Target: DUF4878 domain-containing protein from Subdoligranulum

Target sequence: MKGTGWAALLLGAVLLTGCSGQSTQTTAAGTHANAETTAREVLTELYSAGAQDSADFEEALARSATGESALDDYLIGRVGDKLSDEGMNAVLDNRVLSRVFNAWPSTEVAAQDIDLDEQDGTGDTNRRYAYTVTAGPEGEDPQQFTGVIALSLTDGVWQVTGIE

Starting minibinder: MSLDERLAEALTEIAEELLEYYEERWKEAPPEEKAALFFEKLDVMVAFHRVHKVLKRRIEEGRRRRGLQ

Co-folded model of the target and the binder:
């Protein structure tokens, strides 16, 4: 009902821009390549939306305000285990989803291009990127959204721990 | 019932009233004010979500301590 085909369509469109770098960096620098790939995957999901996602988010928000875990479940449904608890808090605190929902409240939107610029503070277990995401509905001029995304490596898994 | 449990119940009741309040404000808000209203509601509801998470953790920790007696 809500965007069932939307998720498959957006995955296909976005993977073309995000997946190419991972295959070339799977050797001794594998943890570095995995961080960038994880950042692209999370940004793709956060800046892509089906027509029902704004309504689903508002419903989850209301249920969480009354004590359910619906916002956390909503974010896990969007990006899986690629957000830490800190990352989920950052998405909410910095209104990341609201940028897309406010621009296009009931429209299918796709992240079309993601540009990452690695920042200082890079290490074996922490990475930080300035990002520019170009997104918009099919057939409309897209908009650009900018910010910073931070990731940490925990138990062999990269997760987003900050986003603004 | 513990103090944290009573607070969680009170927060739920307040959140339900605020959700109704924001629904009515949305119906009455002119178009130019709807974006600001959306962000105000978002900030308030996220704050309630965060407090509920803290209270749930405290309630469960308290139950575990009593269960060790």
């Amino acid at each position: 009902m809500k965007g069932t085909g939307w998720a498959a369509l957006l995955l296909g469109a976005v993977l073309l821009t995000g997946c190419s770098g991972q295959s070339t960096q799977t050797t001794a620098a594998g943890t570095h390549a995995n961080a960038e790939t994880t950042a692209r995957e999370v940004l793709t999901e956060l800046y892509s939306a089906g027509a029902q996602d704004s309504a689903d988010f508002e419903e989850a928000l209301a249920r969480s305000a009354t004590g359910e875990s619906a916002l956390d479940d909503y974010l896990i449904g969007r990006v899986g285990d690629k957000l830490s608890d800190e990352g989920m808090n950052a998405v909410l605190d910095n209104r990341v989803l609201s940028r897309v929902f406010n621009a296009w409240p009931s429209t299918e939107v796709a992240a079309q291009d993601i540009d990452l610029d690695e920042q200082d503070g890079t290490g074996d277990t922490n990475r930080r990127y300035a990002y520019t995401v170009t997104a918009g509905p099919e057939g409309e001029d897209p908009q650009q959204f900018t910010g910073v995304i931070a990731l940490s490596l925990t138990d062999g898994v990269w997760q987003v721990t900050g986003i603004e | 019932m513990s103090l944290d449990e009573r607070l969680a119940e009170a927060l739920t009741e307040i959140a339900e009233e605020l959700l109704e309040y924001y629904e009515e404000r949305w119906k009455e808000a002119p178009p130019e004010e709807k974006a600001a209203l959306f962000f105000e509601k978002l900030d308030v509801m996220v704050a309630f979500h965060r407090v509920h998470k803290v209270l749930k953790r405290r309630i469960e920790e308290g139950r575990r301590r009593r269960g060790l007696q």

All structures and binding effects here are computed, not measured.

## Step 1

Mutating A to T at position 35 and L to V at position 42, both in the binder's second helix, gives better predicted binding. T35's hydroxyl allows a hydrogen bond to target N102, which alanine only grazes. The smaller V42 keeps hydrophobic contact with target F57 and L61 but leaves R95. Either mutation could be responsible, and both enter the template, the best design so far.

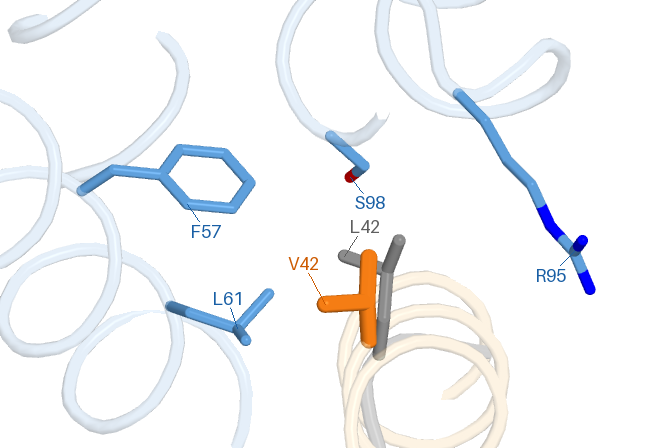
L to V at position 42 beside target F57, L61 and R95, with the old side chain gray, the new orange and target residues blue. In every panel, a dashed line is a polar contact in that particular model; the description keeps to bonds found in a majority of the models.

## Step 2

With V to S at position 42 and H to L at position 49, the binder is predicted to fall far below the template. Small, polar S42 loses target F57 and hardly reaches L61. L49 still meets target S64 and L71 but cannot make histidine's hydrogen bond to D72.

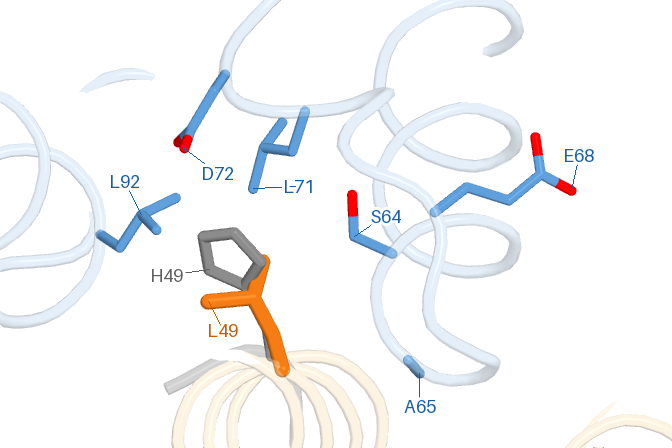
H to L at position 49, near target S64, L71 and D72.

## Step 3

The computed call for F to Q at position 39 with H to Y at position 52 is a large loss. Q39 gives up target S98 but hydrogen-bonds to N102. Y52 lies along target A65 to G67 without histidine's bond to the A65 backbone, and binder T12 loses its bond to the target's T66 backbone. These missing backbone bonds may explain the drop.

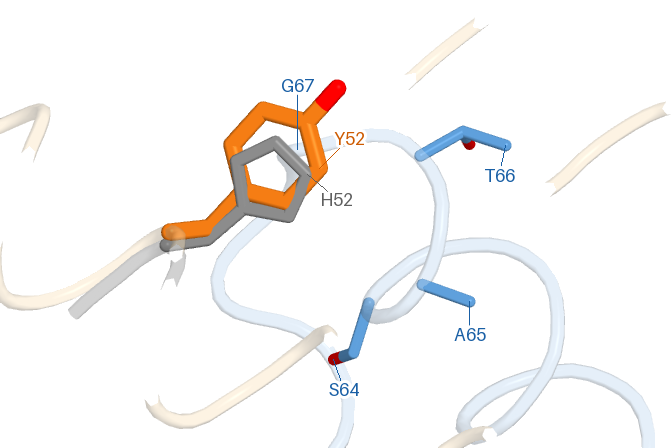
H to Y at position 52, near target A65, T66 and G67.

## Step 4

The variant with F to L at position 39 and K to Y at position 56 is expected to bind worse. Phenylalanine spans target R95, S98 and N102, whereas leucine reaches only R95. Y56 drops lysine's hydrogen bond to the backbone of target G67 and finds no lasting partner.

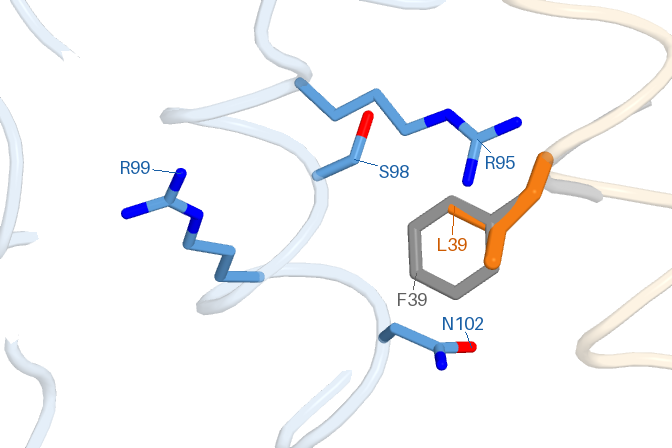
F to L at position 39, near target R95, S98 and N102.

## Step 5

Carrying L to Q at position 19 and F to K at position 38, the binder underperforms the template in the model. Q19, in the first helix, adds a backbone hydrogen bond at target A62. K38 loses the ring's contacts with target S98 and N102, and binder K41's salt bridge to target E58 disappears, possibly outweighing the new bond.

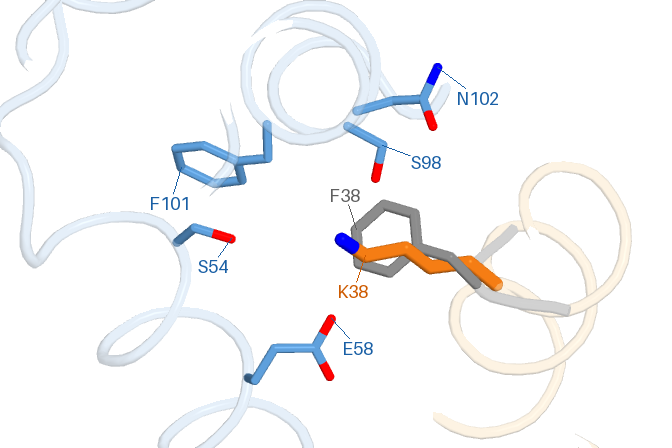
F to K at position 38, near target E58, S98 and N102.

## Step 6

For E to L at position 16 with F to D at position 39, the prediction is a gain. L16 rests against target T66, which glutamate only brushes. D39 trades aromatic contact for a salt bridge to target R95 and a hydrogen bond to N102. With binder D43, it forms an acidic pair that plausibly suits the positive arginine. Both mutations join the template.

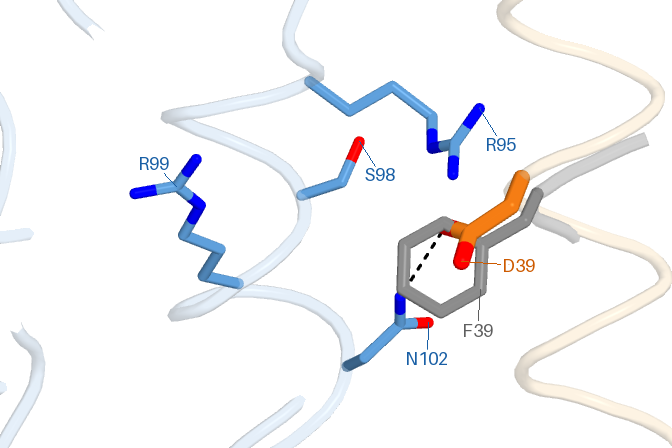
F to D at position 39, near target R95 and N102.

## Step 7

Changing F to L at position 38 and D to L at position 43 weakens predicted binding. L38 largely withdraws from the ring's site among target F57, E58, S98 and F101. L43 still touches target R95 but has no charge for the salt bridge.

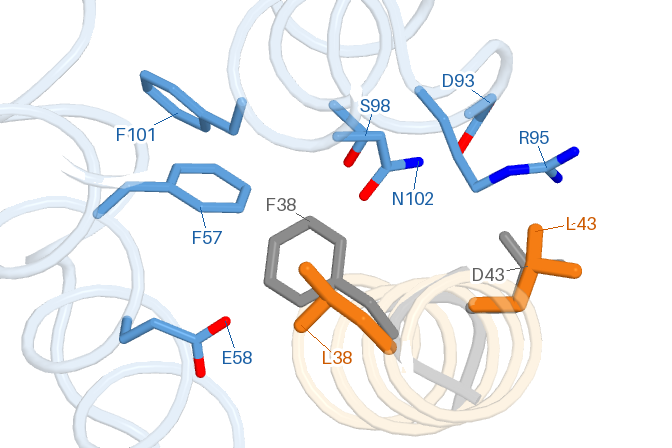
F to L at position 38 and D to L at position 43, near target F57, R95 and F101.

## Step 8

With L to F at position 19 and D to I at position 43, the modelled binder trails the template. F19 meets target A62 as leucine does, while binder E23 comes close to the like-charged target E58. I43 cannot pair with target R95, and binder D39's bridge goes too. Losing charge at 43 is a likely cost in both this step and the previous one.

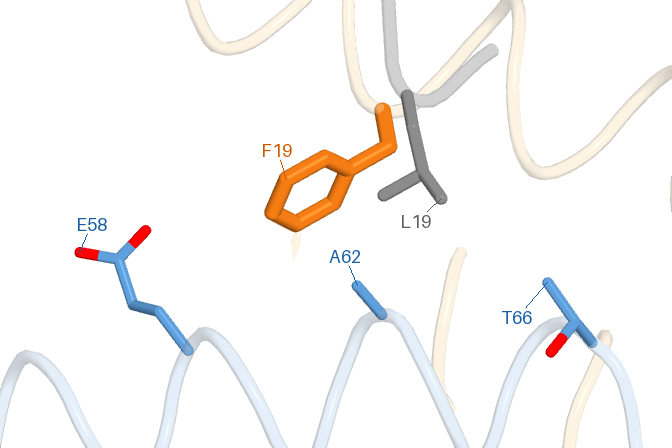
L to F at position 19, near target E58 and A62.

## Step 9

The predicted result of M to Q at position 45 with K to F at position 53 is a large loss. Q45 keeps methionine's contacts but sets a polar amide against nonpolar target L61 and A65. F53 forfeits the salt bridge to target D72 with nothing in return, and binder D39's bridge to target R95 also breaks. Either mutation could be costly.

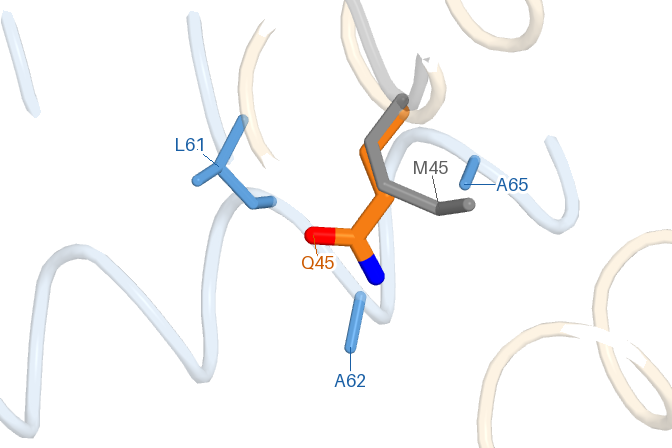
M to Q at position 45, near target L61 and A65.

## Step 10

The variant with F to A at position 38 and F to Y at position 48 is expected to bind about the same. Y48 preserves contact with target A65, while A38 abandons target F57, E58, S98 and F101. The contacts do not explain this tolerance, which cautions against blaming the missing ring for steps 5 and 7. The template stays.

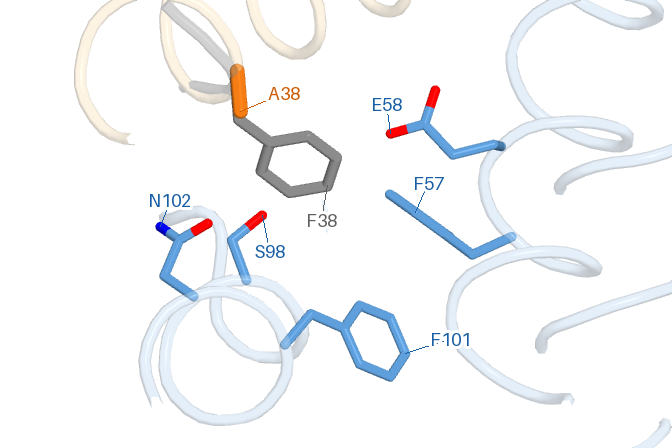
F to A at position 38, near target F57, S98 and F101.

## Step 11

Given L to V at position 16 and R to Y at position 50, the binder is predicted to match the template, which is kept. The shorter V16 only skims target T66. Y50 loses arginine's salt bridge to target D93 but hydrogen-bonds to D93 and the N89 backbone, so a long polar side chain may suffice.

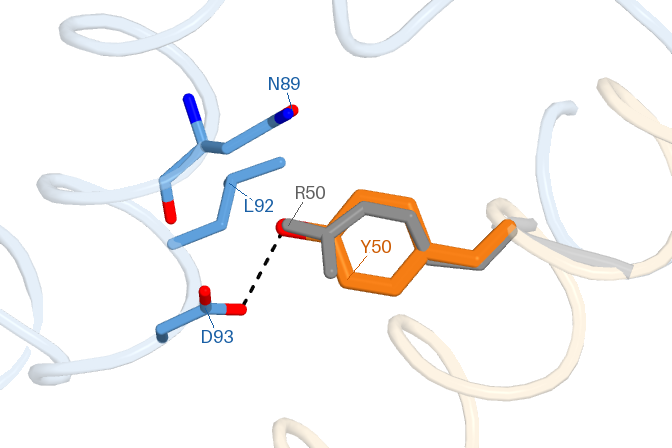
R to Y at position 50, near target N89 and D93.

## Step 12

The computed call for V to N at position 42 with R to M at position 50 is a loss. N42 exchanges target F57 and R95 for L61 and a hydrogen bond to E58. M50 lies against target N89 and L92 but lacks the polar bonds that arginine and tyrosine make with N89 and D93.

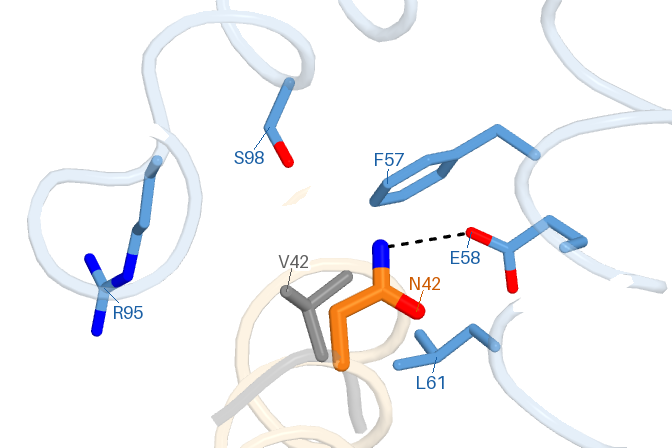
V to N at position 42, near target F57, E58 and L61.

## Step 13

Mutating H to L at position 49 and R to N at position 50 gives much weaker predicted binding. L49 retains target S64 and L71. N50, though polar, seems too short, losing target N89 and scarcely reaching D93. Leucine at 49 also features in step 2's steep drop, so it may share the cost.

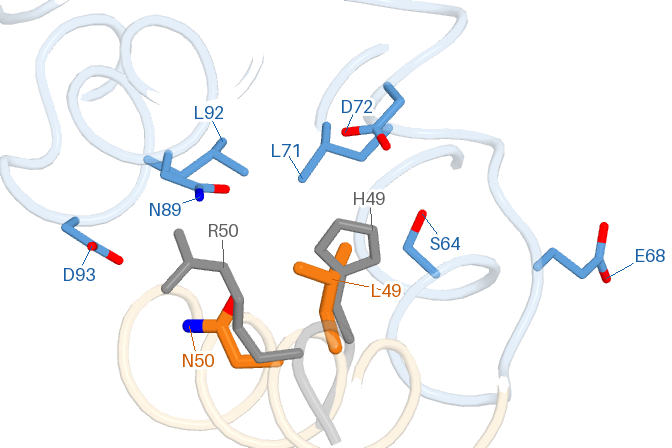
H to L at position 49 and R to N at position 50, near target L71, N89 and D93.

## Step 14

With F to I at position 48 and H to S at position 49, the modelled binder performs like the template and does not replace it. I48 still covers target A65, and S49 keeps S64 while losing L71. Since leucine holds L71 yet appears in poorer designs, polarity may matter more than size at 49.

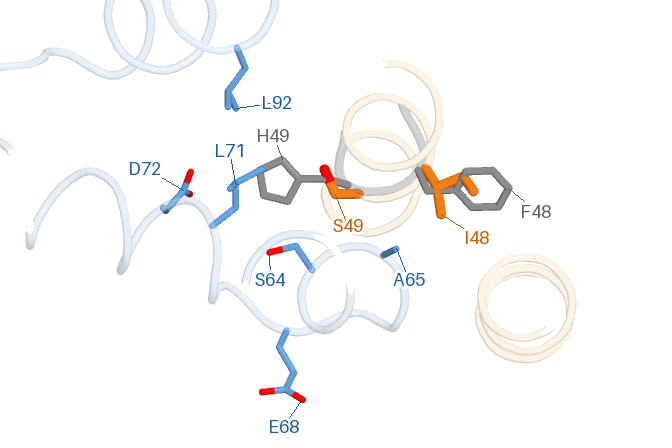
F to I at position 48 and H to S at position 49, near target S64, A65 and L71.

## Step 15

For A to P at position 15 with L to F at position 19, the prediction is essentially no change, so the template stands. P15 keeps target A65, although proline can distort a helix, and binder T12 loses target T66. F19 touches target E58 as well as A62. Its tolerance here points to position 43 as the likelier problem in step 8.

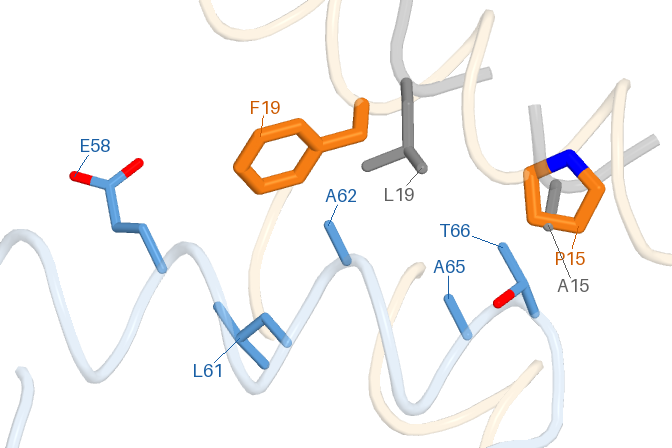
A to P at position 15 and L to F at position 19, near target E58, A62 and A65.

## Step 16

The variant with T to A at position 35 and H to S at position 49 is expected to bind about as well as the template, which is retained. A35 touches target N102 as threonine does, and S49 again keeps target S64 but not L71. Threonine appears dispensable in this setting.

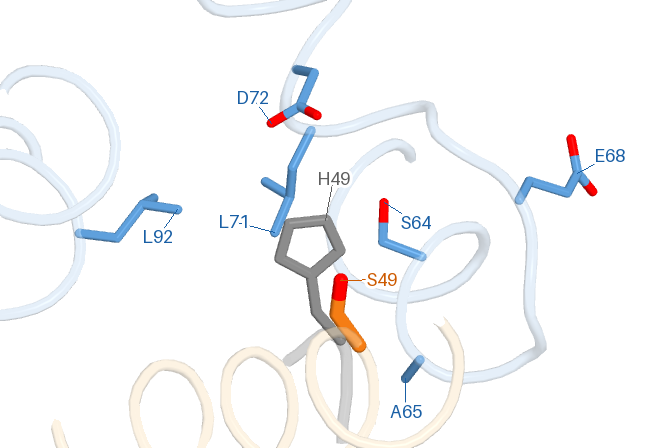
H to S at position 49, near target S64 and L71.

## Step 17

Carrying T to V at position 35 and D to Y at position 39, the binder is predicted to underperform the template. V35 maintains contact with target N102. Y39 adds target S98 and keeps the N102 hydrogen bond, but its ring cannot replace the salt bridge to R95.

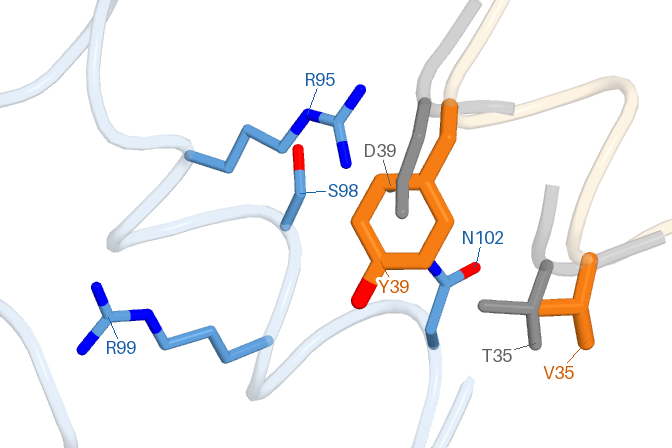
T to V at position 35 and D to Y at position 39, near target R95, S98 and N102.

## Step 18

The computed call for T to Y at position 35 with D to T at position 39 is a loss. Y35 still meets target N102, and T39 hydrogen-bonds to it but cannot form the R95 salt bridge. Together with step 17, this suggests that charge matters at 39, though position 35 changes both times.

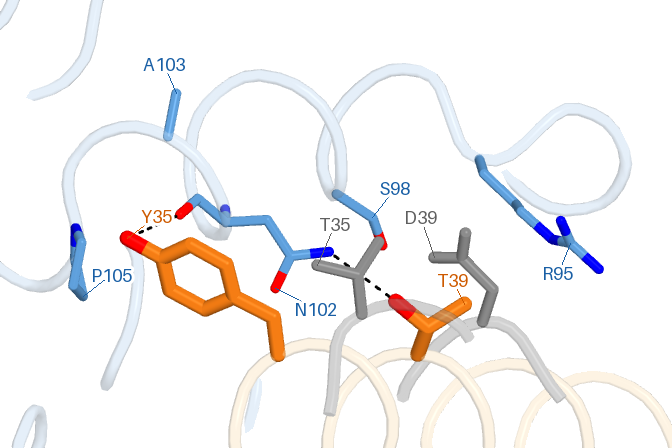
T to Y at position 35 and D to T at position 39, near target R95 and N102.

## What the target wants

The best design is the template from step 6, carrying L16, T35, D39 and V42. It is predicted to bind far better than the start, with a confidently modelled interface.

Final sequence: MSLDERLAEALTEIALELLEYYEERWKEAPPEEKTALFDEKVDVMVAFHRVHKVLKRRIEEGRRRRGLQ

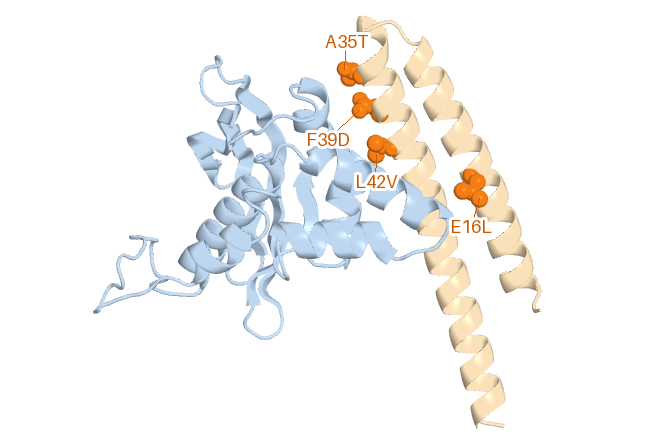
The final complex, with the target pale blue, the binder pale orange and side chains that differ from the start as orange spheres.

Every step pairs mutations, so preferences at single positions are inferred. The binder's second helix carries most of the interface, and the predictions favor aspartates at 39 and 43 against target R95, with a long hydrogen-bonding residue, R or Y, at 50 for target N89 and D93. They also favor nonpolar V42 and M45 over target F57, L61 and A65. Along the target's A65 to D72 stretch, they support keeping binder H52 and K56 for backbone hydrogen bonds and K53 for its salt bridge.

Binder positions 15, 16, 19, 35 and 48 tolerate some substitution, position 38 accepts alanine, and 49 accepts serine. The predictions argue against neutralizing 39 or 43, polar residues at 42 or 45, leucine at 49, methionine or asparagine at 50, and the aromatic replacements tried at 52, 53 and 56.